# Supplementary Note: Mutational trials on an antibody Fv against a toxin-binding domain

The target is the Antitoxin Xre/MbcA/ParS-like toxin-binding domain-containing protein, of which the sequence shown may be a single domain.

Target sequence: MNGQPINDQAWAAIRTEFTLPTLQQVRRRLSELMEDPEPVMRQLVRVFIDDGTFCPGFQFLPGGQLHPQVIELFGHALELDIPHNYFTLWMVTPSRALAGDRPVDHLKGDPAPLLRALESYRWR

Starting antibody Fv, VH and VL, each numbered sequentially along its chain: VH: EVQLVESGGGLVQPGGSLRLSCAASGFKFSLFKMHWVRQAPGKGLEWVASIDPKEDKTYYADSVKGRFTISADTSKNTAYLQMNSLRAEDTAVYYCARDEPHVFGPDTIEYWGQGTLVTVSS VL: DIQMTQSPSSLSASVGDRVTITCRASQSIYRYLAWYQQKPGKAPKLLIYSADYLHSGVPSRFSGSRSGTDFTLTISSLQPEDFATYYCQQYYTESYTFGQGTKVEIK

Co-folded model of the target and the binder:
């Protein structure tokens, strides 16, 4: 993990607002909602906290489908070498590039402002 | 394909009791939370009670606690609302409703039945 | 309980008008806010969940937004089938609460 450690308060805030299930909890729940969870499992946004792998809840739609804009943004974040944990923090952090709004609150409409905000993100 | 059919409404005197039923089909009943939401004539929607059959957890609005009991029979795909000590202000159309499940966290209400009328009057 | 204060209680509008309905939560509910449409004699119909996500099959003229504890439903160009009563509802807690409703009537 490059950059400063993300503190426990940030993860607690995400858990409260969006949930932060473990990877295994997600697999179990998706298996209840669909016949084959593996295509969805392969696309998950994941964060790594201590020895655990977790999935931020803002990526899920009803029925266990993934939010297409979140998955698209994550793909771009990987192309930019942004670590998983910092991408997730970025999603919930107010940004000047979004006039003080959080990326997670802009998931409707034109994706271009979000992509530009992501490209300007200085996580290091 | 999801269907929710309420029954058991009718006229009852204050202090009386009624039991509403919500027959569900088109989904695996044990995986979904069920709700009762009521609407007094000319008034807005008021949530009444919820049950999670998988977790065997129930929740009630303050206005009905101690008087109403929500339950479910998963073998019959049916939710129930037992209403005791009925008052005139309980007069309403009672809707049965089902959540749309999320992976985790709070679920929205997506599917509604047609409603059944309960009238509490002398 | 979390109180949901909806305004206005009613409004009159013409086909083609832009309509805005607001809803305020008495405390933070994050984005766990849904909007419902109800026509007389019918059950409510989910329009928007998670503050601004359109439910399947809902026309794109409907939109939602959030600013803190203030939520807005907008109909960009009112159609004849949109004359109805609209409710907001918080689902952040297990004790769901609805706003009191907004009746949208033909002018």
């Amino acid at each position: 993990m490059n950059g400063q450690p993300i503190n426990d308060q940030a993860w607690a805030a995400i858990r409260t607002e969006f949930t932060l299930p473990t990877l295994q909890q997600v697999r179990r729940r998706l298996s209840e909602l669909m016949e084959d969870p593996e295509p969805v499992m392969r696309q998950l946004v994941r964060v790594f906290i201590d020895d655990g792998t977790f999935c931020p809840g803002f990526q899920f739609l009803p029925g266990g489908q993934l939010h297409p804009q979140v998955i698209e943004l994550f793909g771009h974040a990987l192309e930019l070498d942004i670590p998983h944990n910092y991408f997730t923090l970025w999603m919930v952090t107010p940004s000047r590039a979004l006039a003080g709004d959080r990326p997670v609150d802009h998931l409707k409409g034109d994706p271009a402002p979000l992509l530009r905000a992501l490209e300007s993100y200085r996580w290091r | 394909e999801v269907q929710l059919v309420e029954s058991g409404g009718g006229l009852v005197q204050p202090g009386g009791s009624l039991r509403l039923s919500c027959a569900a089909s088109g989904f695996k009943f044990s995986l979904f939370k069920m709700h009762w939401v009521r609407q007094a004539p000319g008034k807005g929607l008021e949530w009444v009670a919820s049950i999670d059959p998988k977790e065997d957890k129930t929740y009630y609005a303050d206005s009905v606690k101690g008087r109403f009991t929500i339950s479910a029979d998963t073998s019959k795909n049916t939710a129930y609302l037992q209403m005791n000590s009925l008052r005139a202000e309980d007069t309403a159309v009672y809707y049965c409703a089902r959540d749309e499940p999320h992976v985790f966290g709070p679920d929205t209400i997506e599917y509604w039945g047609q409603g059944t009328l309960v009238t509490v009057s002398s | 309980d979390i109180q949901m204060t909806q305004s206005p209680s009613s409004l009159s509008a013409s086909v083609g008008d832009r309509v805005t309905i607001t809803c305020r939560a008495s405390q933070s509910i994050y984005r766990y806010l849904a909007w419902y449409q109800q026509k007389p004699g019918k059950a409510p119909k989910l329009l928007i969940y998670s503050a601004d996500y359109l439910h399947s099959g809902v026309p794109s003229r409907f939109s939602g937004s959030r600013s803190g504890t203030d939520f807005t439903l907008t109909i960009s160009s009112l159609q004849p089938e949109d004359f109805a009563t609209y409710y907001c509802q918080q689902y952040y807690t297990e004790s769901y609460t609805f706003g009191q409703g907004t009746k949208v009537e033909i002018k």

All structures and binding outcomes below are computed from models, not measured, so every effect on binding is a prediction.

## CDR-H3 and the light-chain face

Trial 1 combines VH F104M (CDR-H3), VL Y32D (CDR-L1) and VL Y53N (CDR-L2) in the starting design, which is the first parent. Binding to the target under the triple mutation is predicted to be strongly impaired, and the parent is unchanged. In the parent, VH Phe104 packs against target Thr19, Pro21, Gln25, Val26 and Arg29. VL Tyr32 packs on target Glu17 and its side chain hydrogen-bonds to that residue's backbone, while VL Tyr53 contacts target Leu61, His67 and Lys108, with a hydrogen bond to His67. The variant's model is too uncertain to show what replaces these contacts. All three mutations remove an aromatic ring, which may contribute, but the trial cannot say which matters most.

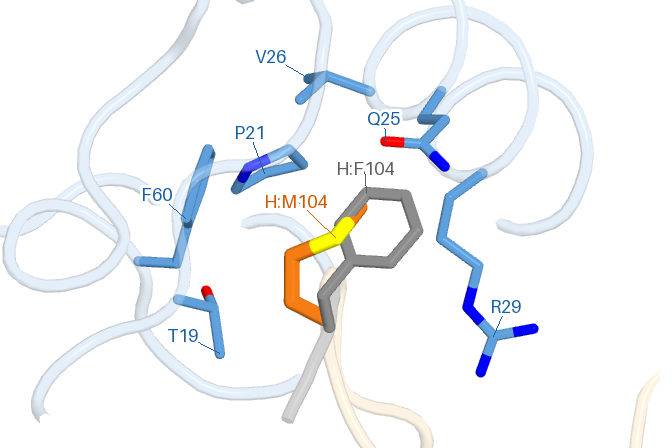
VH F104M, with the old side chain in gray, the new one in orange and target residues in blue, including Pro21, Val26, Arg29 and Phe60. These views use one predicted model apiece and draw its polar contacts as dashes; the description keeps to bonds found in a majority of the models.

Trial 2 is VL Y49F, a framework position beside the CDRs. After Y49F, the binder is predicted to hold on to the target more loosely than the parent does, and the mutation is not kept. VL Tyr49 packs on target Pro62 in the parent. Phenylalanine keeps the ring and loses only the hydroxyl, so the loss of that polar group is the likeliest source of the effect. The modelled pose is not reliable enough to show how.

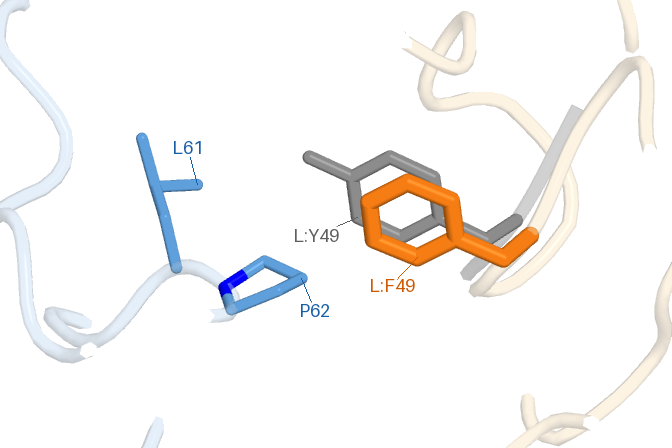
VL Y49F beside target Leu61 and Pro62.

Trial 3 joins VH V103I (CDR-H3), VL R31L (CDR-L1) and VL Y49F. The V103I/R31L/Y49F variant is predicted to bind the target worse, so the parent stays in place. VH Val103 packs on target Arg29, Leu30 and Phe60 and makes a backbone hydrogen bond to Arg29. Isoleucine keeps the packing and adds target Gly64, but the hydrogen bond is gone. VL Arg31 forms a salt bridge with target Asp105; leucine has no charge to do so and makes only slight contact with target Glu17. VL Phe49 still packs on Pro62. Elsewhere, VH His102 and VH Phe104 gain contacts with target Phe60, while VL Tyr53 loses its hydrogen bond to His67. The lost salt bridge is a plausible cause, though the three mutations are not separated.

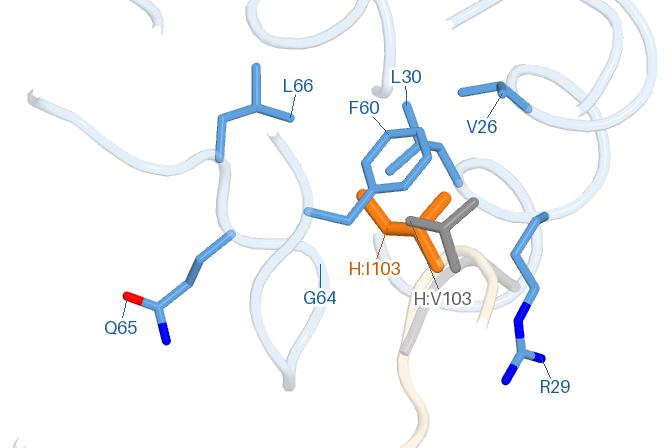
VH V103I among target residues including Arg29, Leu30, Phe60 and Gly64.

Trial 4 is VH V103Y alone. Binding to the target under V103Y is predicted to be strongly impaired, and valine remains in the parent. The parent's valine sits against target Arg29, Leu30 and Phe60, with its backbone hydrogen-bonded to Arg29. No trustworthy arrangement emerges for the tyrosine. Its much larger, partly polar side chain is probably a poor substitute for a small nonpolar one here.

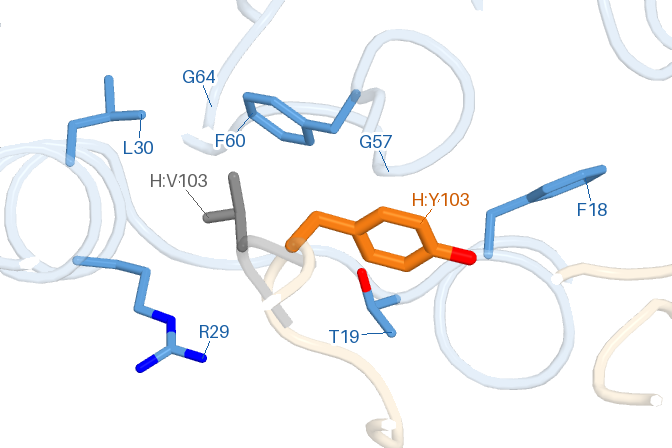
VH V103Y near target residues including Arg29, Leu30, Phe60 and Gly64.

Trial 5 changes three light-chain tyrosines: VL Y32R (CDR-L1), VL Y53F (CDR-L2) and VL Y92K (CDR-L3). After these mutations, the binder is expected to hold on to the target far more loosely than the parent does, and none is carried forward. Tyr32 and Tyr53 supply the contacts to target Glu17 and to Leu61, His67 and Lys108 described above; Tyr92 makes only marginal contact with target Thr16. The new contacts cannot be read with confidence. Phenylalanine at 53 cannot make the side-chain hydrogen bond to His67, which may be part of the loss, but the shares of the three mutations remain unknown.

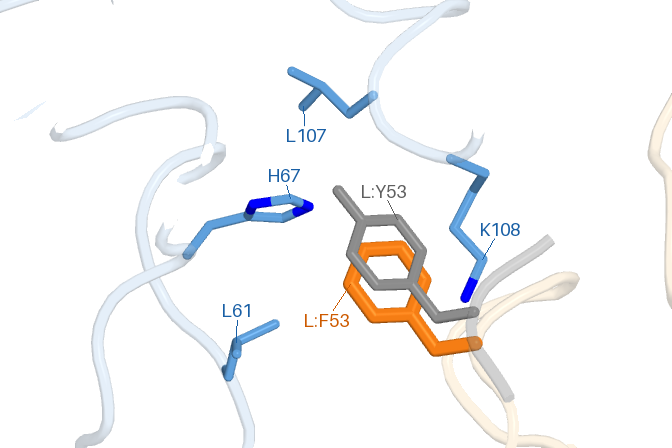
VL Y53F near target Leu61, His67, Leu107 and Lys108.

## The centre of CDR-H3 and the CDR-H2 edge

Trial 6 is VH P101L, in CDR-H3. The P101L variant is predicted to bind the target far better, and it becomes the parent. Both proline and leucine pack on target Leu33, and both keep a backbone-to-backbone hydrogen bond with target Gly63. VH Phe104 gains contact with target Phe60, a close like charge between VH Lys54 and target Arg28 disappears, and VL Tyr53 no longer packs on Leu61. Leucine's longer nonpolar side chain may fill the space beside Leu33 better, but the listed contacts change too little to account for so large an effect.

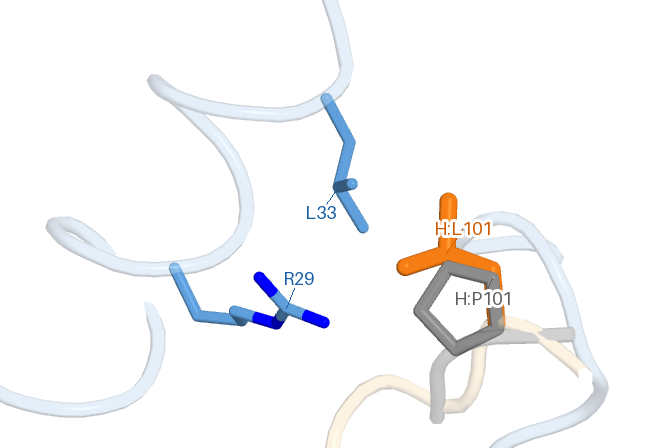
VH P101L beside target Arg29 and Leu33.

Trial 7 combines VH V103Q (CDR-H3), VL R31Y (CDR-L1) and VL L54Y (CDR-L2). Binding to the target under this triple mutation is predicted to be strongly impaired, and the parent keeps all three original residues. There, VH Val103 packs on target Arg29, Leu30, Phe60 and Gly64, with its backbone hydrogen bond to Arg29. VL Arg31 makes the salt bridge with target Asp105, and VL Leu54 only grazes target Lys108. The variant's contacts are unresolved. Replacing a nonpolar side chain with a polar one at VH 103, and a charged one with a neutral one at VL 31, are both plausible causes that this trial leaves entangled.

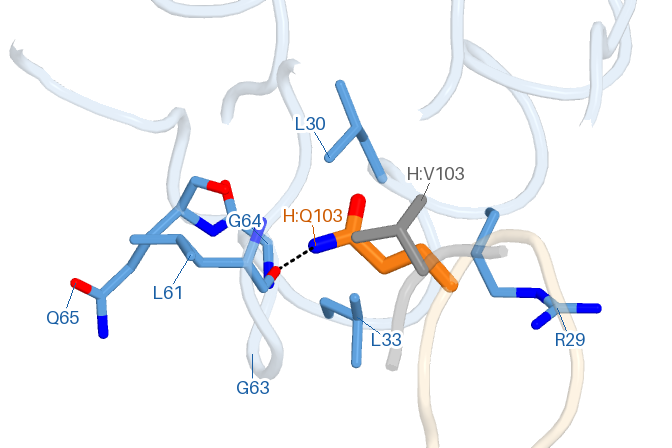
VH V103Q near target residues including Arg29, Leu30, Leu33 and Gly64.

Trial 8 joins VH K54R (CDR-H2) with VH E100M and VH V103L (both CDR-H3). After K54R/E100M/V103L, the binder is predicted to hold on to the target more tightly than the parent does, and all three mutations are carried forward. Lys54 has a salt bridge with target Glu32; Arg54 is instead modelled packing on target Arg29, with the two like charges close together. Glu100 scarcely meets target Pro62, whereas Met100 packs on it. Leu103 retains valine's packing and its backbone hydrogen bond to Arg29, although the neighbouring VH His102 loses its own. The added nonpolar contact at Pro62 is a reasonable explanation, but the benefit belongs to the set.

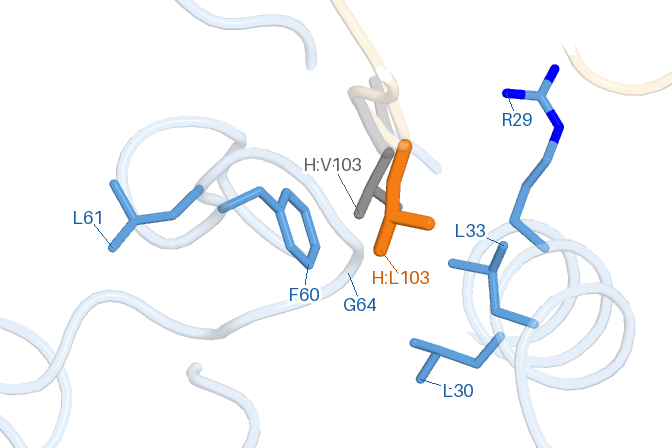
VH V103L near target residues including Arg29, Leu30, Phe60 and Gly64.

## The CDR-L3 rim and the tip of CDR-H3

Trial 9 is VL Y92R, in CDR-L3. The Y92R variant is predicted to bind the target about as well, and the parent keeps tyrosine. Tyr92 touches target Thr16 only lightly, while the arginine side chain hydrogen-bonds to that residue's backbone. The extra bond brings no predicted gain, perhaps because it lies on a lightly used part of the interface.

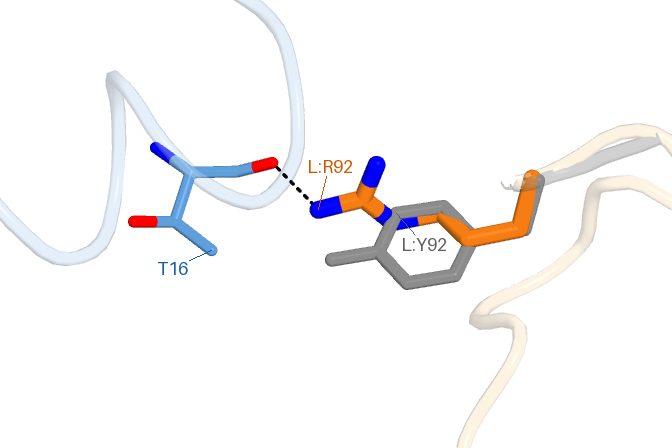
VL Y92R beside target Thr16.

Trial 10 is VH H102M, in CDR-H3. Binding to the target under H102M is predicted to be improved, and methionine enters the parent. His102 packs on target Pro62; Met102 packs on both Pro62 and Leu61. VH Leu103 loses its contact with target Phe60 in exchange. A flexible, nonpolar side chain probably suits these two nonpolar neighbours better than the more polar histidine.

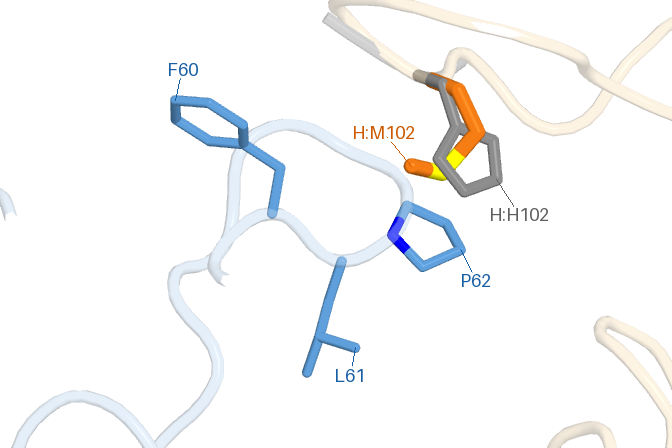
VH H102M beside target Phe60, Leu61 and Pro62.

Trial 11 is VH F104L, in CDR-H3. After F104L, the binder is predicted to hold on to the target much more loosely than the parent does, and phenylalanine stays. Leu104 still packs on target Pro21, Gln25, Val26 and Arg29 but loses Phe60. Nearby, VH Leu103 gains Phe60 and loses Gly64. Leucine is nonpolar too, so the loss points to the size and aromatic character of phenylalanine.

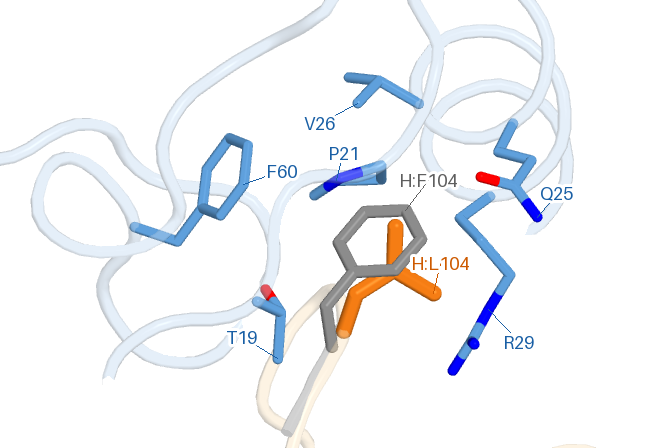
VH F104L near target residues including Pro21, Val26, Arg29 and Phe60.

Trial 12 is VL Y32Q, in CDR-L1. The Y32Q variant is predicted to bind the target worse, and the parent is unchanged. The tyrosine side chain hydrogen-bonds to the backbone of target Glu17; glutamine, though also polar, makes only faint contact there. VH Leu103 also trades its packing on Arg29 for Phe60. Glutamine lacks the ring that may help tyrosine hold its position.

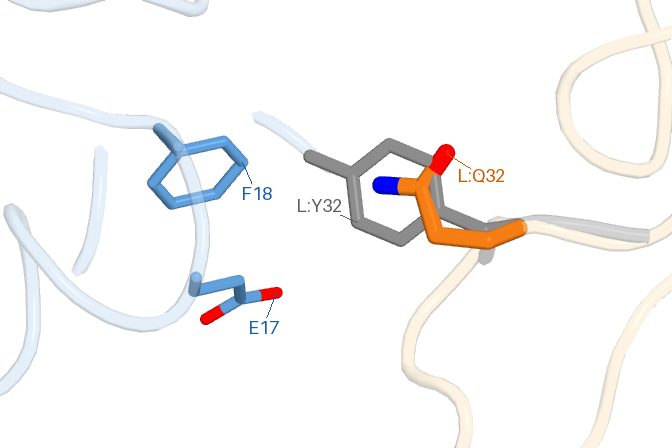
VL Y32Q near target Glu17 and Phe18.

Trial 13 is VH L103H, in CDR-H3. Binding to the target under L103H is predicted to be strongly impaired, so leucine remains. Leu103 packs on target Arg29, Leu30 and Gly64 and hydrogen-bonds to Arg29 through its backbone. His103 still packs on Arg29 and reaches Leu33, but loses Leu30, Gly64 and the hydrogen bond. Histidine's polarity is a likely handicap at a site lined partly by leucine.

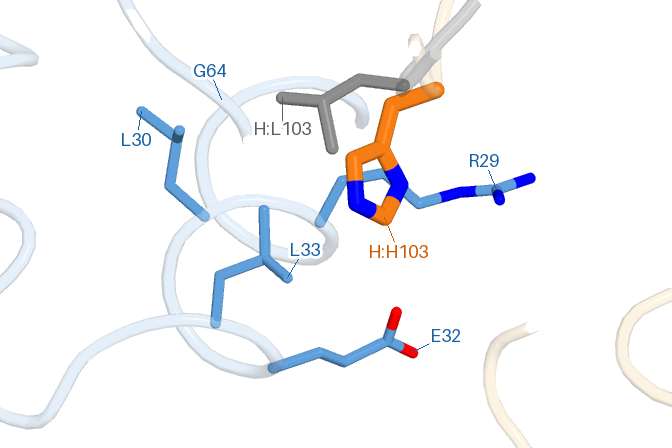
VH L103H near target residues including Arg29, Leu30, Leu33 and Gly64.

## CDR-L2, the Leu101 contact and the light-chain base

Trial 14 is VL D52E, in CDR-L2. After D52E, the binder is predicted to hold on to the target about as tightly as the parent does, and aspartate is retained. Asp52 packs on target Lys108 and makes a backbone hydrogen bond to it. Glu52 keeps the packing but not the bond. Both side chains carry a negative charge near a positive lysine, which may explain the small effect.

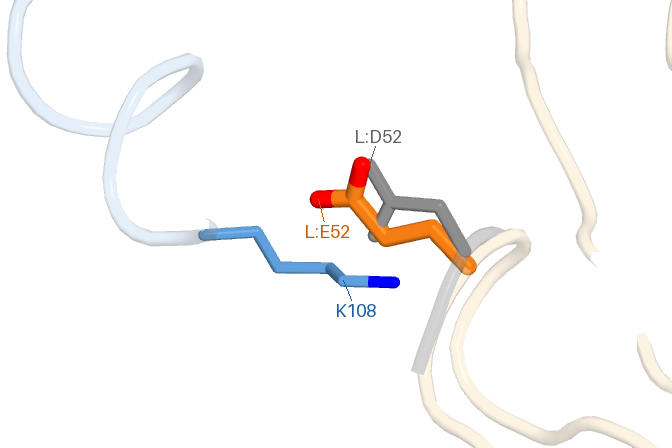
VL D52E beside target Lys108.

Trial 15 is VH L101V, in CDR-H3. The L101V variant is predicted to bind the target worse, and Leu101 stays in the parent. Valine keeps the packing on target Leu33 and the backbone pairing with Gly63, but loses leucine's packing on Gly63. VH Leu103 gains Phe60, without evident benefit. The shorter side chain probably fills this site less well.

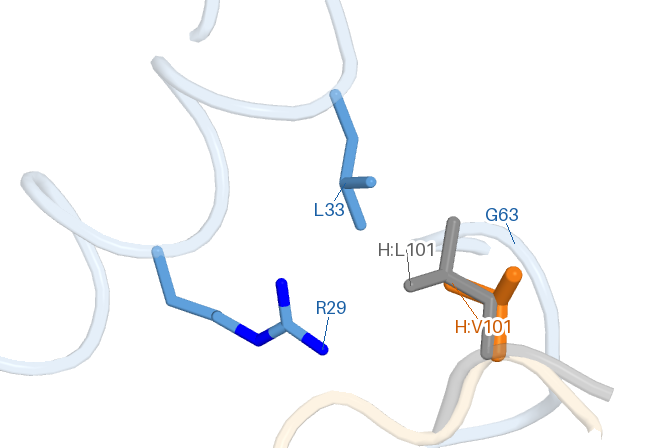
VH L101V beside target Arg29, Leu33 and Gly63.

Trial 16 is VL Y49F, the framework mutation of Trial 2, now in the current parent. Binding to the target under Y49F is predicted to be preserved, and tyrosine is kept. Both residues pack on target Pro62. VL Arg31 gains packing on target Phe18, while VH Arg54 loses a salt bridge with target Glu32. The hydroxyl appears to matter less in this background, possibly because VH Met100 and Met102 now also pack on Pro62.

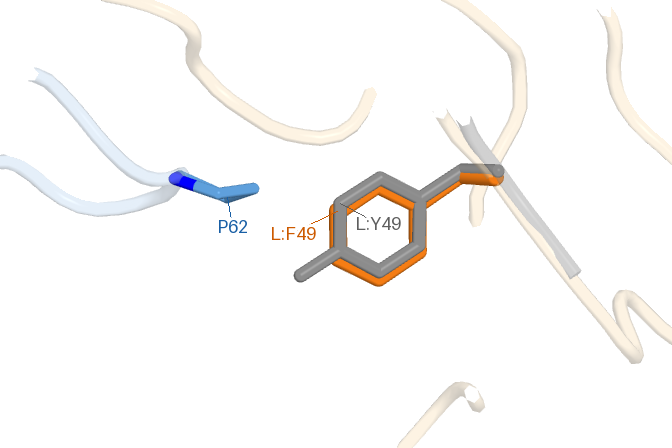
VL Y49F beside target Pro62.

Trial 17 is VL Y32G, in CDR-L1. After Y32G, the binder is predicted to hold on to the target much more loosely than the parent does, and the mutation is rejected. The tyrosine's hydrogen bond to the Glu17 backbone is lost, and Gly32 makes only marginal contact with target Glu32 in a different predicted pose. With no side chain beyond hydrogen, glycine cannot replace either the ring or the hydroxyl.

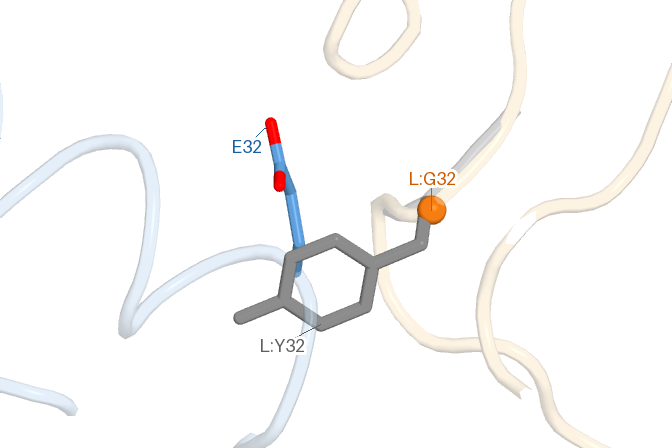
VL Y32G near target Glu32, with the old binder laid onto the new pose.

## What this target wants from a binder

The best design overall is the parent left after Trial 17. It carries VH K54R/E100M/P101L/H102M/V103L, has an unchanged VL, and is predicted to bind far better than the starting Fv.

Final antibody Fv, VH and VL: VH: EVQLVESGGGLVQPGGSLRLSCAASGFKFSLFKMHWVRQAPGKGLEWVASIDPREDKTYYADSVKGRFTISADTSKNTAYLQMNSLRAEDTAVYYCARDMLMLFGPDTIEYWGQGTLVTVSS VL: DIQMTQSPSSLSASVGDRVTITCRASQSIYRYLAWYQQKPGKAPKLLIYSADYLHSGVPSRFSGSRSGTDFTLTISSLQPEDFATYYCQQYYTESYTFGQGTKVEIK

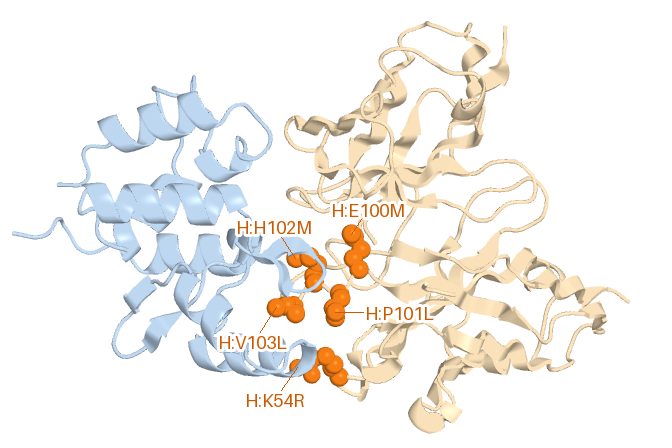
The whole final complex, with the target in pale blue, the binder in pale orange and the side chains that differ from the start as orange spheres.

The predictions favor a largely nonpolar CDR-H3. VH 104 should be phenylalanine: leucine alone costs a great deal, and methionine fails as part of a set. VH 101 favors leucine over both proline and valine beside target Leu33. VH 102 favors methionine against Leu61 and Pro62. At VH 103, leucine is the best supported choice, although it arrived with K54R and E100M; tyrosine and histidine are each strongly unfavorable alone, while isoleucine and glutamine were tested only in losing combinations. Methionine at VH 100 and arginine at VH 54 belong to that same winning set, so their separate value is unproven.

On the light chain, the predictions favor tyrosine at VL 32, whose side chain reaches the backbone of target Glu17. Glutamine and glycine both weaken predicted binding alone, and aspartate and arginine appear only in losing sets. Arginine at VL 31, paired with target Asp105, and tyrosine at VL 53, bonded to His67, look worth keeping, but neither was tested alone. VL 49 needs an aromatic ring at least, with the value of its hydroxyl depending on the rest of the design. VL 52 tolerates either acidic residue near Lys108, and VL 92 accepts tyrosine or arginine with little predicted difference.

The main things to avoid are polar or bulky aromatic replacements at VH 103, a trimmed side chain at VH 101 or VH 104, and loss of the tyrosine at VL 32. An added hydrogen bond at the rim, as at VL 92, is no assurance of tighter predicted binding.